Target, an XRE family transcriptional regulator from Anoxybacillus: MKGVVNVNDIKAIISERIKQRLKQLNLKQKDLVEQTGQSKSTINKIVNGTVTPRVDLLIPISRVLDVSIDWLVANEKEVEHGGKMEEEIINMLRQVDEKKKVRIYFIILYILVLLNDKKK

Starting antibody Fv, with VH and VL each numbered sequentially: VH: EVQLVQSGAEVKKPGESLKISCKGSGYTFIDTAIGWVRQMPGKGLEWMGIIYPPFSTTRYSPSFQGQVTISADKSITTAYLQWSSLKASDTAMYYCARRNPRTGIYAFDLWGQGTLVTVSS VL: DIVMTQTPLSSPVTLGQPASISCRSSQSLLDDEGYTYLSWLQQRPGQPPRLLIYEVSNRFSGVPDRFSGSGAGTDFTLKISRVEAEDVGVYYCMQNSYEPPTFGGGTKVEIK

Backbone model:
């Protein structure tokens, strides 16, 4: 069953991803209850994987957990090689003033030319 | 410094509108919830409601539902408590208080200095 | 709504002596995740409330260790081991286990 998403397990997938984000954010089910306005019973069933939540419940949950609905249901494309590193570089650049961004841009271009020449 | 600073005391007449403010500074305001608490003269504390980040979700005590409006403007790190038509029974001290859900402390760990609202003919 | 009942209403205490404040809830504050969100606040004369104790027994940052909280279920206690002059004020319990959050009626601690 490697690489096959079991549709009958979608509630378990959502459950585990919610638990993962709650842990990462140091949040509890109580935070989902309070901020979504859903009942404790409903939130508990979703978090424990005993029901498949409707989309109208996933939307507010995704907002509290600061993730996409695609992420919650494991409907994201595989991360391509270098994708995470590229995002980190972009975030570093956003913290640098515009003058320095221009300088960094040309430095990166020069390095990329050198690396491509070496390869060929 | 980390603080909540409320707008000044108000003297109003019944039927007038009022909007009081609570400005957070020294911390990441948009990551925290702001609750409002009423203290009538000589009385205890009453929870009125709370607004959660990013300030699209508001919850009210049943006793205050429909009687006040809680809102926030994240661009100026300010929360508000608003009446459309004040009554003499609204005379009280009003506190704002912060709760940070990500710390796991489900209590108000930072309080404003209070805004005294007096409503009299 | 959960009713929080505090006793005594007033607690005159000799300086240096202990004080004990009781808070009883109309139903258990133990939630279905196993947490009890009972806190204690202090309001000194003319000041806003400040947090002393959260989750029954945890002292908030900067709170002296003469303050301690205990209890479970429906019965909770705040103790001040040696009352100082600066401890004069009104003490409130607050529950946030169930919506809406509710406060006790307050207990006034004063020096006799």
């Amino acid at each position: 069953m490697k690489g096959v998403v079991n549709v009958n397990d979608i509630k378990a997938i959502i459950s585990e991803r919610i638990k993962q984000r709650l842990k990462q954010l140091n949040l509890k089910q109580k935070d989902l209850v309070e901020q979504t306005g859903q009942s404790k019973s409903t939130i508990n069933k979703i978090v424990n994987g005993t029901v498949t939540p409707r989309v109208d419940l996933l939307i507010p949950i995704s907002r509290v957990l600061d993730v996409s609905i695609d992420w919650l249901v494991a409907n994201e494309k595989e991360v391509e090689h270098g994708g995470k590193m590229e995002e980190e570089i972009i975030n570093m650049l956003r913290q640098v003033d515009e003058k320095k961004k221009v300088r960094i841009y040309f430095i990166i271009l020069y390095i990329l030319v050198l690396l491509n020449d070496k390869k060929k | 410094e980390v603080q909540l600073v409320q707008s000044g005391a108000e003297v109003k007449k019944p039927g007038e509108s009022l909007k009081i403010s609570c400005k957070g500074s020294g911390y990441t305001f948009i990551d925290t919830a702001i609750g409002w608490v009423r203290q009538m003269p000589g009385k205890g504390l009453e929870w009125m409601g709370i607004i959660y980040p990013p300030f699209s979700t508001t919850r009210y005590s049943p006793s205050f539902q429909g009687q006040v409006t809680i809102s926030a403007d994240k661009s100026i790190t300010t929360a508000y408590l608003q009446w459309s038509s004040l009554k003499a029974s609204d005379t009280a001290m009003y506190y704002c208080a912060r709760r940070n859900p990500r710390t796991g402390i489900y209590a108000f760990d930072l309080w404003g200095q209070g805004t005294l609202v007096t409503v009299s003919s | 709504d959960i009713v929080m009942t505090q006793t005594p209403l007033s607690s005159p205490v000799t300086l240096g002596q202990p004080a004990s404040i009781s808070c009883r809830s109309s139903q258990s504050l133990l939630d279905d995740e196993g947490y009890t969100y009972l806190s204690w606040l202090q309001q000194r004369p003319g000041q806003p409330p400040r947090l002393l104790i959260y989750e029954v027994s945890n002292r908030f940052s900067g709170v002296p260790d003469r303050f301690s909280g205990s209890g479970a279920g429906t019965d909770f206690t705040l103790k001040i081991s040696r009352v100082e002059a600066e401890d004069v004020g009104v003490y409130y319990c607050m529950q946030n286990s169930y919506e809406p959050p509710t406060f006790g009626g307050g207990t006034k601690v004063e020096i006799k």

All structures and binding outcomes described here were predicted by computation, and none was measured in an assay.

## VH P101F, VL D32S

In the starting sequence, VH P101 rested against target L27, and VL D32 grazed target K40. The P101F/D32S mutant was predicted to preserve affinity and was not carried forward. VH F101 only brushed target L27, D31 and Q35, and VL S32 made no stable contact. The larger ring apparently found no pocket to fill.

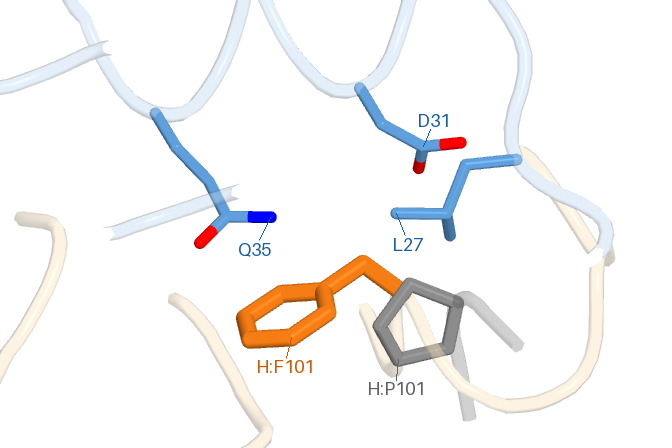
VH P101F with target L27, D31 and Q35, showing the old side chain in gray, the new in orange and target residues in blue. Each close-up shows one of several predicted models, with close polar atoms joined by dashes; the description keeps to bonds found in a majority of the models.

## VH F55V

VH F55, in CDR-H2, had no consistent target contact. Following F55V, the binder was predicted to bind more strongly, and this mutant became the parent sequence. VH V55 packed against target R63 and V64. VH T57 gained a hydrogen bond to the target Q35 backbone and VH R59 met target E34, while VL Y98 left target K40. The compact hydrophobic side chain probably let CDR-H2 settle against the target helices.

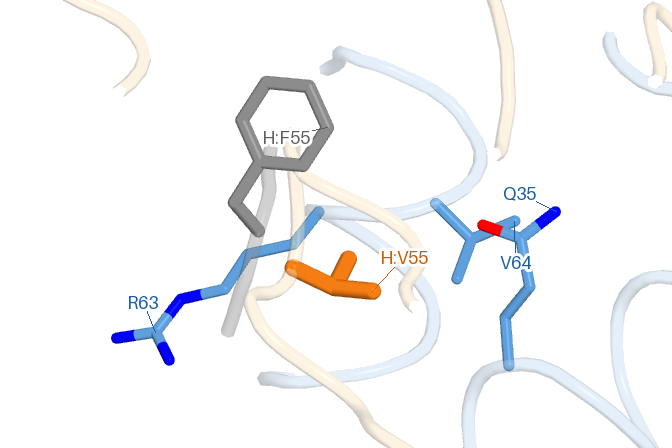
VH F55V with target Q35, R63 and V64, the previous binder superimposed on the new pose.

## VH T28N, VH Y52N

VH T28 had no steady partner, whereas VH Y52 hydrogen-bonded to target E34 and lay against E34 and Q35. Predicted binding was diminished by T28N/Y52N, and the parent sequence was kept. No reliable pose emerged. Loss of the tyrosine's ring and hydroxyl was the likelier cause, although the mutations were not separated.

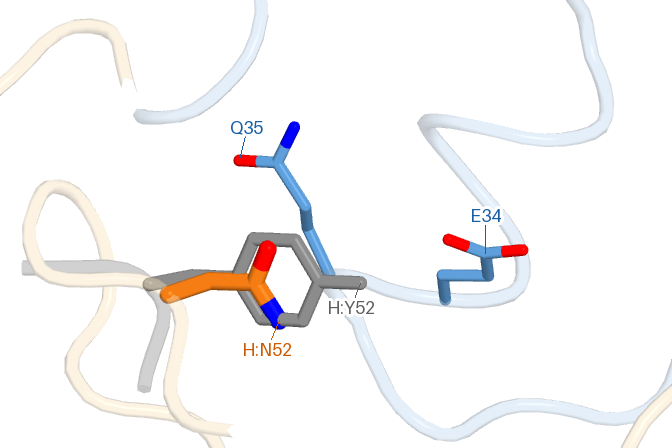
VH Y52N with target E34 and Q35.

## VH R102T, VL Y37E

VH R102, in CDR-H3, contacted target L25 and made a backbone hydrogen bond to N26. VL Y37, in CDR-L1, lay against target K30. In the modelled complex, R102T/Y37E reduced affinity and was rejected. VH T102 only skimmed target L25, N26 and L27. VL E37 formed a salt bridge with target K28, but VL E99 approached the like-charged target E34. Lost packing may have outweighed the new ion pair.

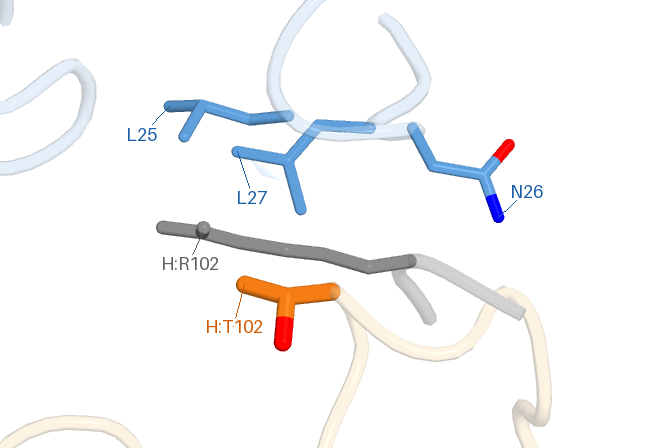
VH R102T with target L25, N26 and L27.

## VH Y106S, VL D32S, VL E33N

VH Y106 lay across target K28, K30 and D31, hydrogen-bonding to the last. VL D32 formed a salt bridge with target K40, and VL E33 touched target Q29 and hydrogen-bonded to the Q29 and K30 backbone. The triple mutant was dropped, with far weaker predicted binding. It could not be placed with confidence. Removing a ring and two acids from a lysine-rich site plausibly cost both packing and charge attraction.

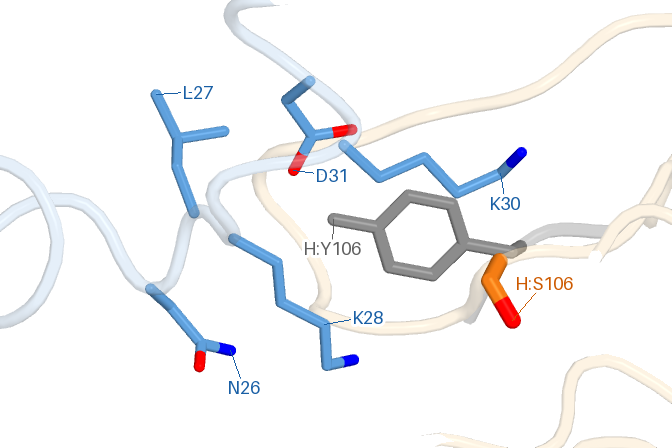
VH Y106S with target N26, L27, K28, K30 and D31.

## VL D32S, VL E33D, VL N96H

VL D32 paired with target K40, VL E33 held the target Q29 and K30 backbone, and VL N96 made a backbone hydrogen bond to target K30. The mutant was computationally classed as affinity-preserving, and the parent sequence stood. VL S32 and D33 made only marginal contact, while VL H96 kept the backbone bond. VL D31 gained salt bridges with target K30 and K40, suggesting that a neighbouring acid could compensate.

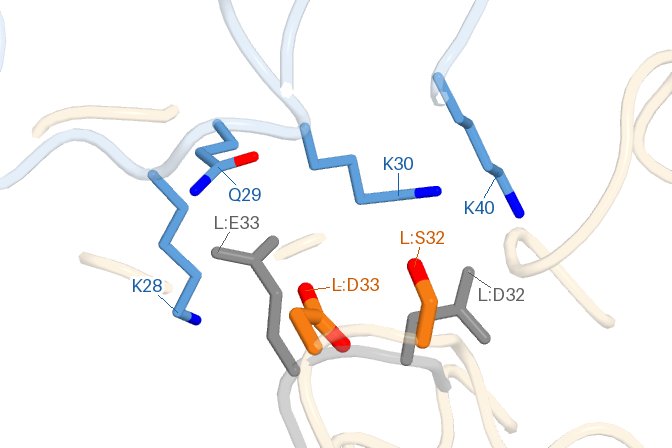
VL E33D and D32S with target K28, Q29, K30 and K40.

## VL D32Y, VL E33N

These mutations replaced the CDR-L1 acids that engaged target K40 and the target Q29 and K30 backbone. Following D32Y/E33N, modelled binding was weaker, and neither was kept. VL Y32 leaned on target K40 and N44, while VL N33 scarcely reached target Q29. Aromatic packing seemed a poor substitute for the salt bridge and hydrogen bonds.

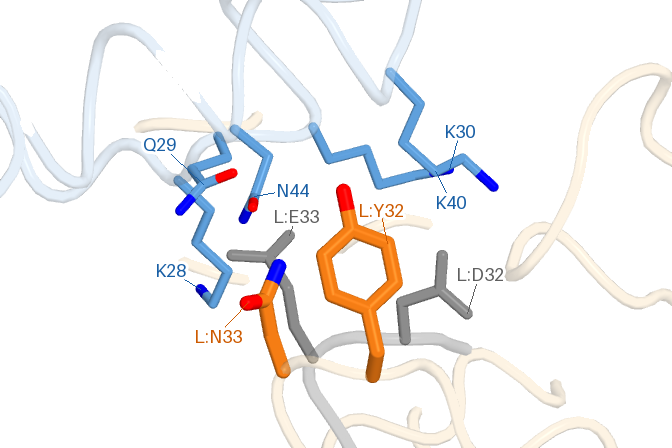
VL D32Y and E33N with target K28, Q29, K30, K40 and N44.

## VH R59Q, VL Y37A

VH R59 rested on target E34, and VL Y37 on target K30. R59Q/Y37A diminished predicted binding and was discarded. VH Q59 hydrogen-bonded to the target E34 backbone, but VL A37 made no lasting contact. VH V55 also lost target V64, and VL E99 neared target E34. Reduced packing and one less positive charge near that glutamate could both have contributed.

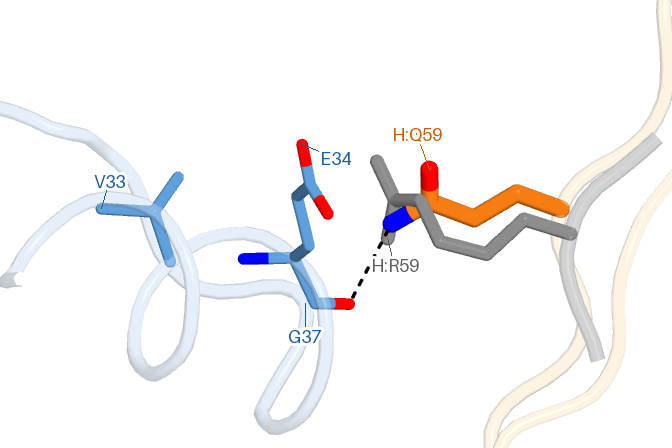
VH R59Q with target V33, E34 and G37.

## VL Y35D

VL Y35, in CDR-L1, packed against target K28. For the modelled complex, Y35D was an affinity-reducing change and was not retained. No dependable pose was obtained, so new contacts could not explain the result. In this parent sequence, the aspartate presumably failed to make up for the ring's packing against the lysine.

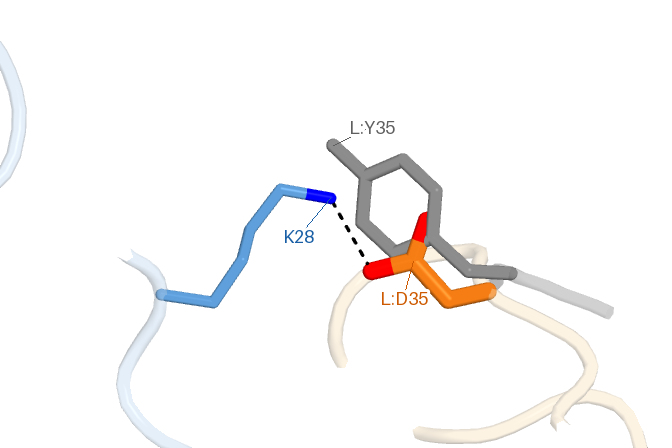
VL Y35D with target K28.

## VH Y106W, VL E33L

VH Y106 covered target K28, K30 and D31, and VL E33 hydrogen-bonded to the adjacent target backbone. The Y106W/E33L mutant was predicted to bind far worse and was dropped. Its pose was uncertain. A leucine side chain cannot accept hydrogen bonds, and tryptophan is bulkier than tyrosine and lacks its hydroxyl, so either mutation could have been responsible.

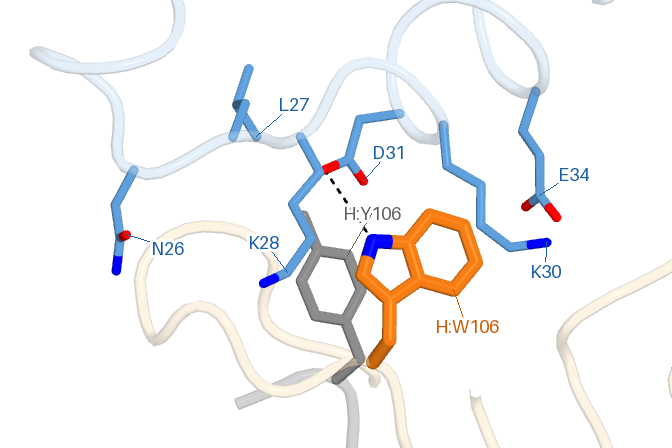
VH Y106W with target N26, L27, K28, K30, D31 and E34.

## VH Y27R, VH P54R

Neither VH Y27, in CDR-H1, nor VH P54, in CDR-H2, had a stable target contact. Y27R/P54R was predicted to enhance affinity and became the parent sequence. VH R54 packed against target D66 and formed a salt bridge with it, whereas VH R27 only grazed target R94 and V96. The new charge pair was the more plausible contributor, though this mutant did not isolate it.

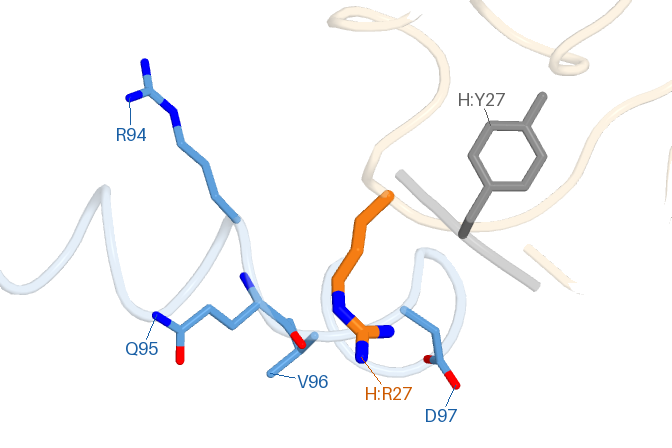
VH Y27R with target R94, Q95, V96 and D97, the previous binder superimposed on the new pose.

## VH R102V, VL D32K

In the new parent sequence, VH R102 made a backbone hydrogen bond to target N26, and VL D32 lightly touched target K40. Following R102V/D32K, the binder was expected to bind more weakly, and the mutant was set aside. VH V102 kept the backbone bond, but VL K32 found no partner and VL E33 lost its bonds to the target backbone. VH R54 traded its salt bridge for hydrogen bonds to the target R63 and V64 backbone. A lysine facing target lysines may have displaced CDR-L1.

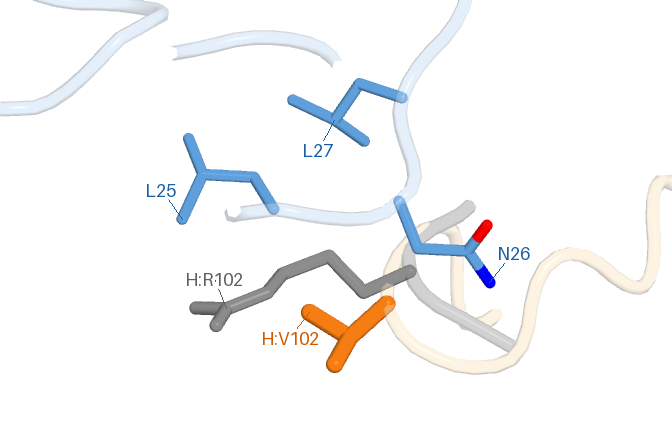
VH R102V with target L25, N26 and L27.

## VH R59A, VH R102S

VH R59 lay against target E34, and VH R102 had its backbone bond to target N26. Computed binding was diminished by R59A/R102S, leaving the parent sequence unchanged. VH S102 preserved that bond, while VH A59 lost contact. Lost packing on target E34 was a possible cause, as was the removal of two positive charges.

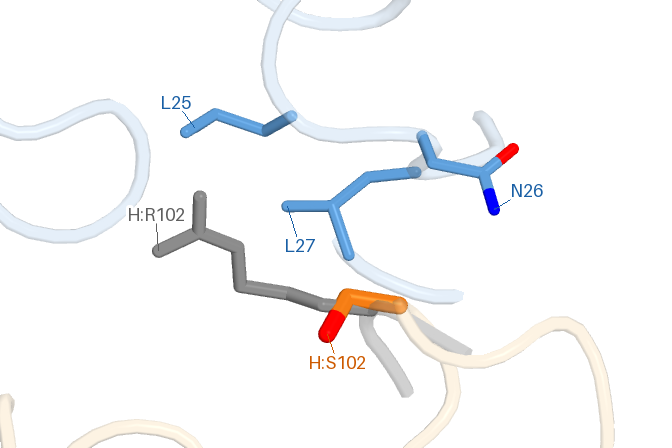
VH R102S with target L25, N26 and L27.

## VL Y35D revisited

VL Y35 still rested on target K28 when Y35D was made in the parent sequence carrying VH R27 and R54. The mutant brought no clear predicted gain or loss and was not adopted. VL D35 formed a salt bridge with target K28, apparently offsetting the lost packing. Added anchoring through CDR-H2 may explain why this mutation was tolerated here but not earlier.

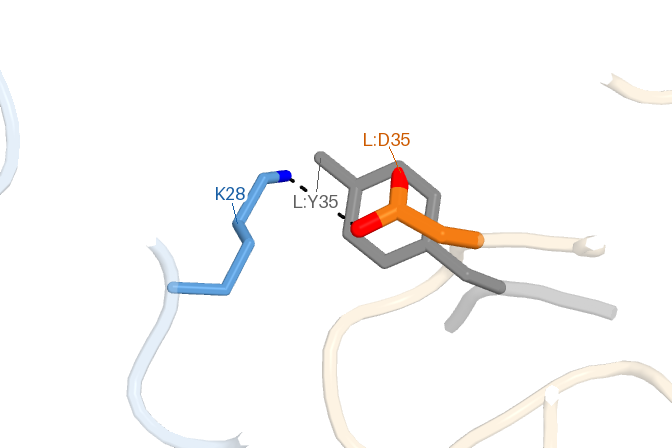
VL Y35D with target K28.

## VH R27Y, VH T103S, VH Y106Q

VH R27 brushed target R94 and V96, and VH T103 brushed target N26. VH Y106 packed against target K28, K30 and D31 and hydrogen-bonded to that aspartate. The mutant was computationally classed as affinity-enhancing and became the parent sequence. The restored VH Y27 had no steady contact, VH S103 still grazed target N26, and VH Q106 kept the hydrogen bond without the ring's packing. These contacts did not explain the gain, but they suggested that neither VH R27 nor the ring was essential.

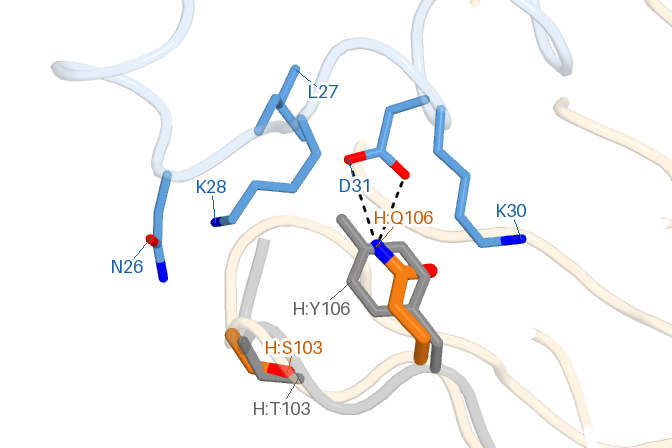
VH Y106Q and T103S with target N26, L27, K28, K30 and D31.

## Final design and target preferences

This last mutant was the best overall and was predicted to bind far better than the start. It carried VH P54R, F55V, T103S and Y106Q, with VL unchanged.

Final sequence: VH: EVQLVQSGAEVKKPGESLKISCKGSGYTFIDTAIGWVRQMPGKGLEWMGIIYPRVSTTRYSPSFQGQVTISADKSITTAYLQWSSLKASDTAMYYCARRNPRSGIQAFDLWGQGTLVTVSS VL: DIVMTQTPLSSPVTLGQPASISCRSSQSLLDDEGYTYLSWLQQRPGQPPRLLIYEVSNRFSGVPDRFSGSGAGTDFTLKISRVEAEDVGVYYCMQNSYEPPTFGGGTKVEIK

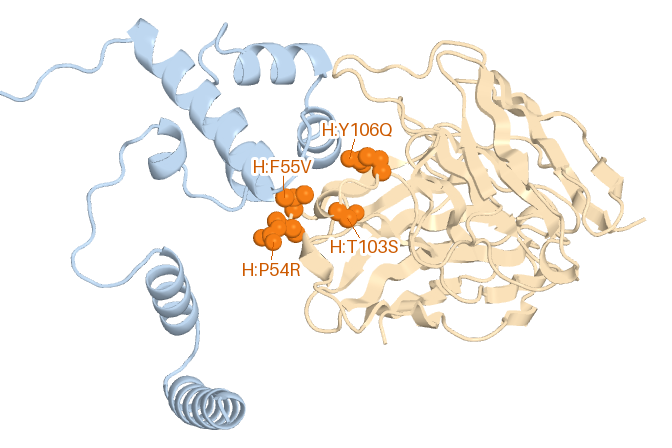
The final complex, with the target in pale blue, the binder in pale orange and side chains that differ from the start as orange spheres.

In VH, the predictions favored a compact hydrophobic residue at 55 against target R63 and V64, arginine at 54 opposite target D66, and Y52, R59 and R99 around target E34. VH 106 suited a hydrogen-bonding partner for target D31, either glutamine or tyrosine. In VL, they favored acids in CDR-L1, especially at 33 beside the target Q29 and K30 backbone, and tyrosines at 35 and 37 against target K28 and K30.

The predictions disfavored mutants with an uncharged residue at VL 33, a lysine at VL 32, or replacements of VH Y52, VH R59, VH R102 or VL Y37, although each of these was tested only alongside other mutations. Exchanging a VL tyrosine's packing for a salt bridge never improved predicted binding.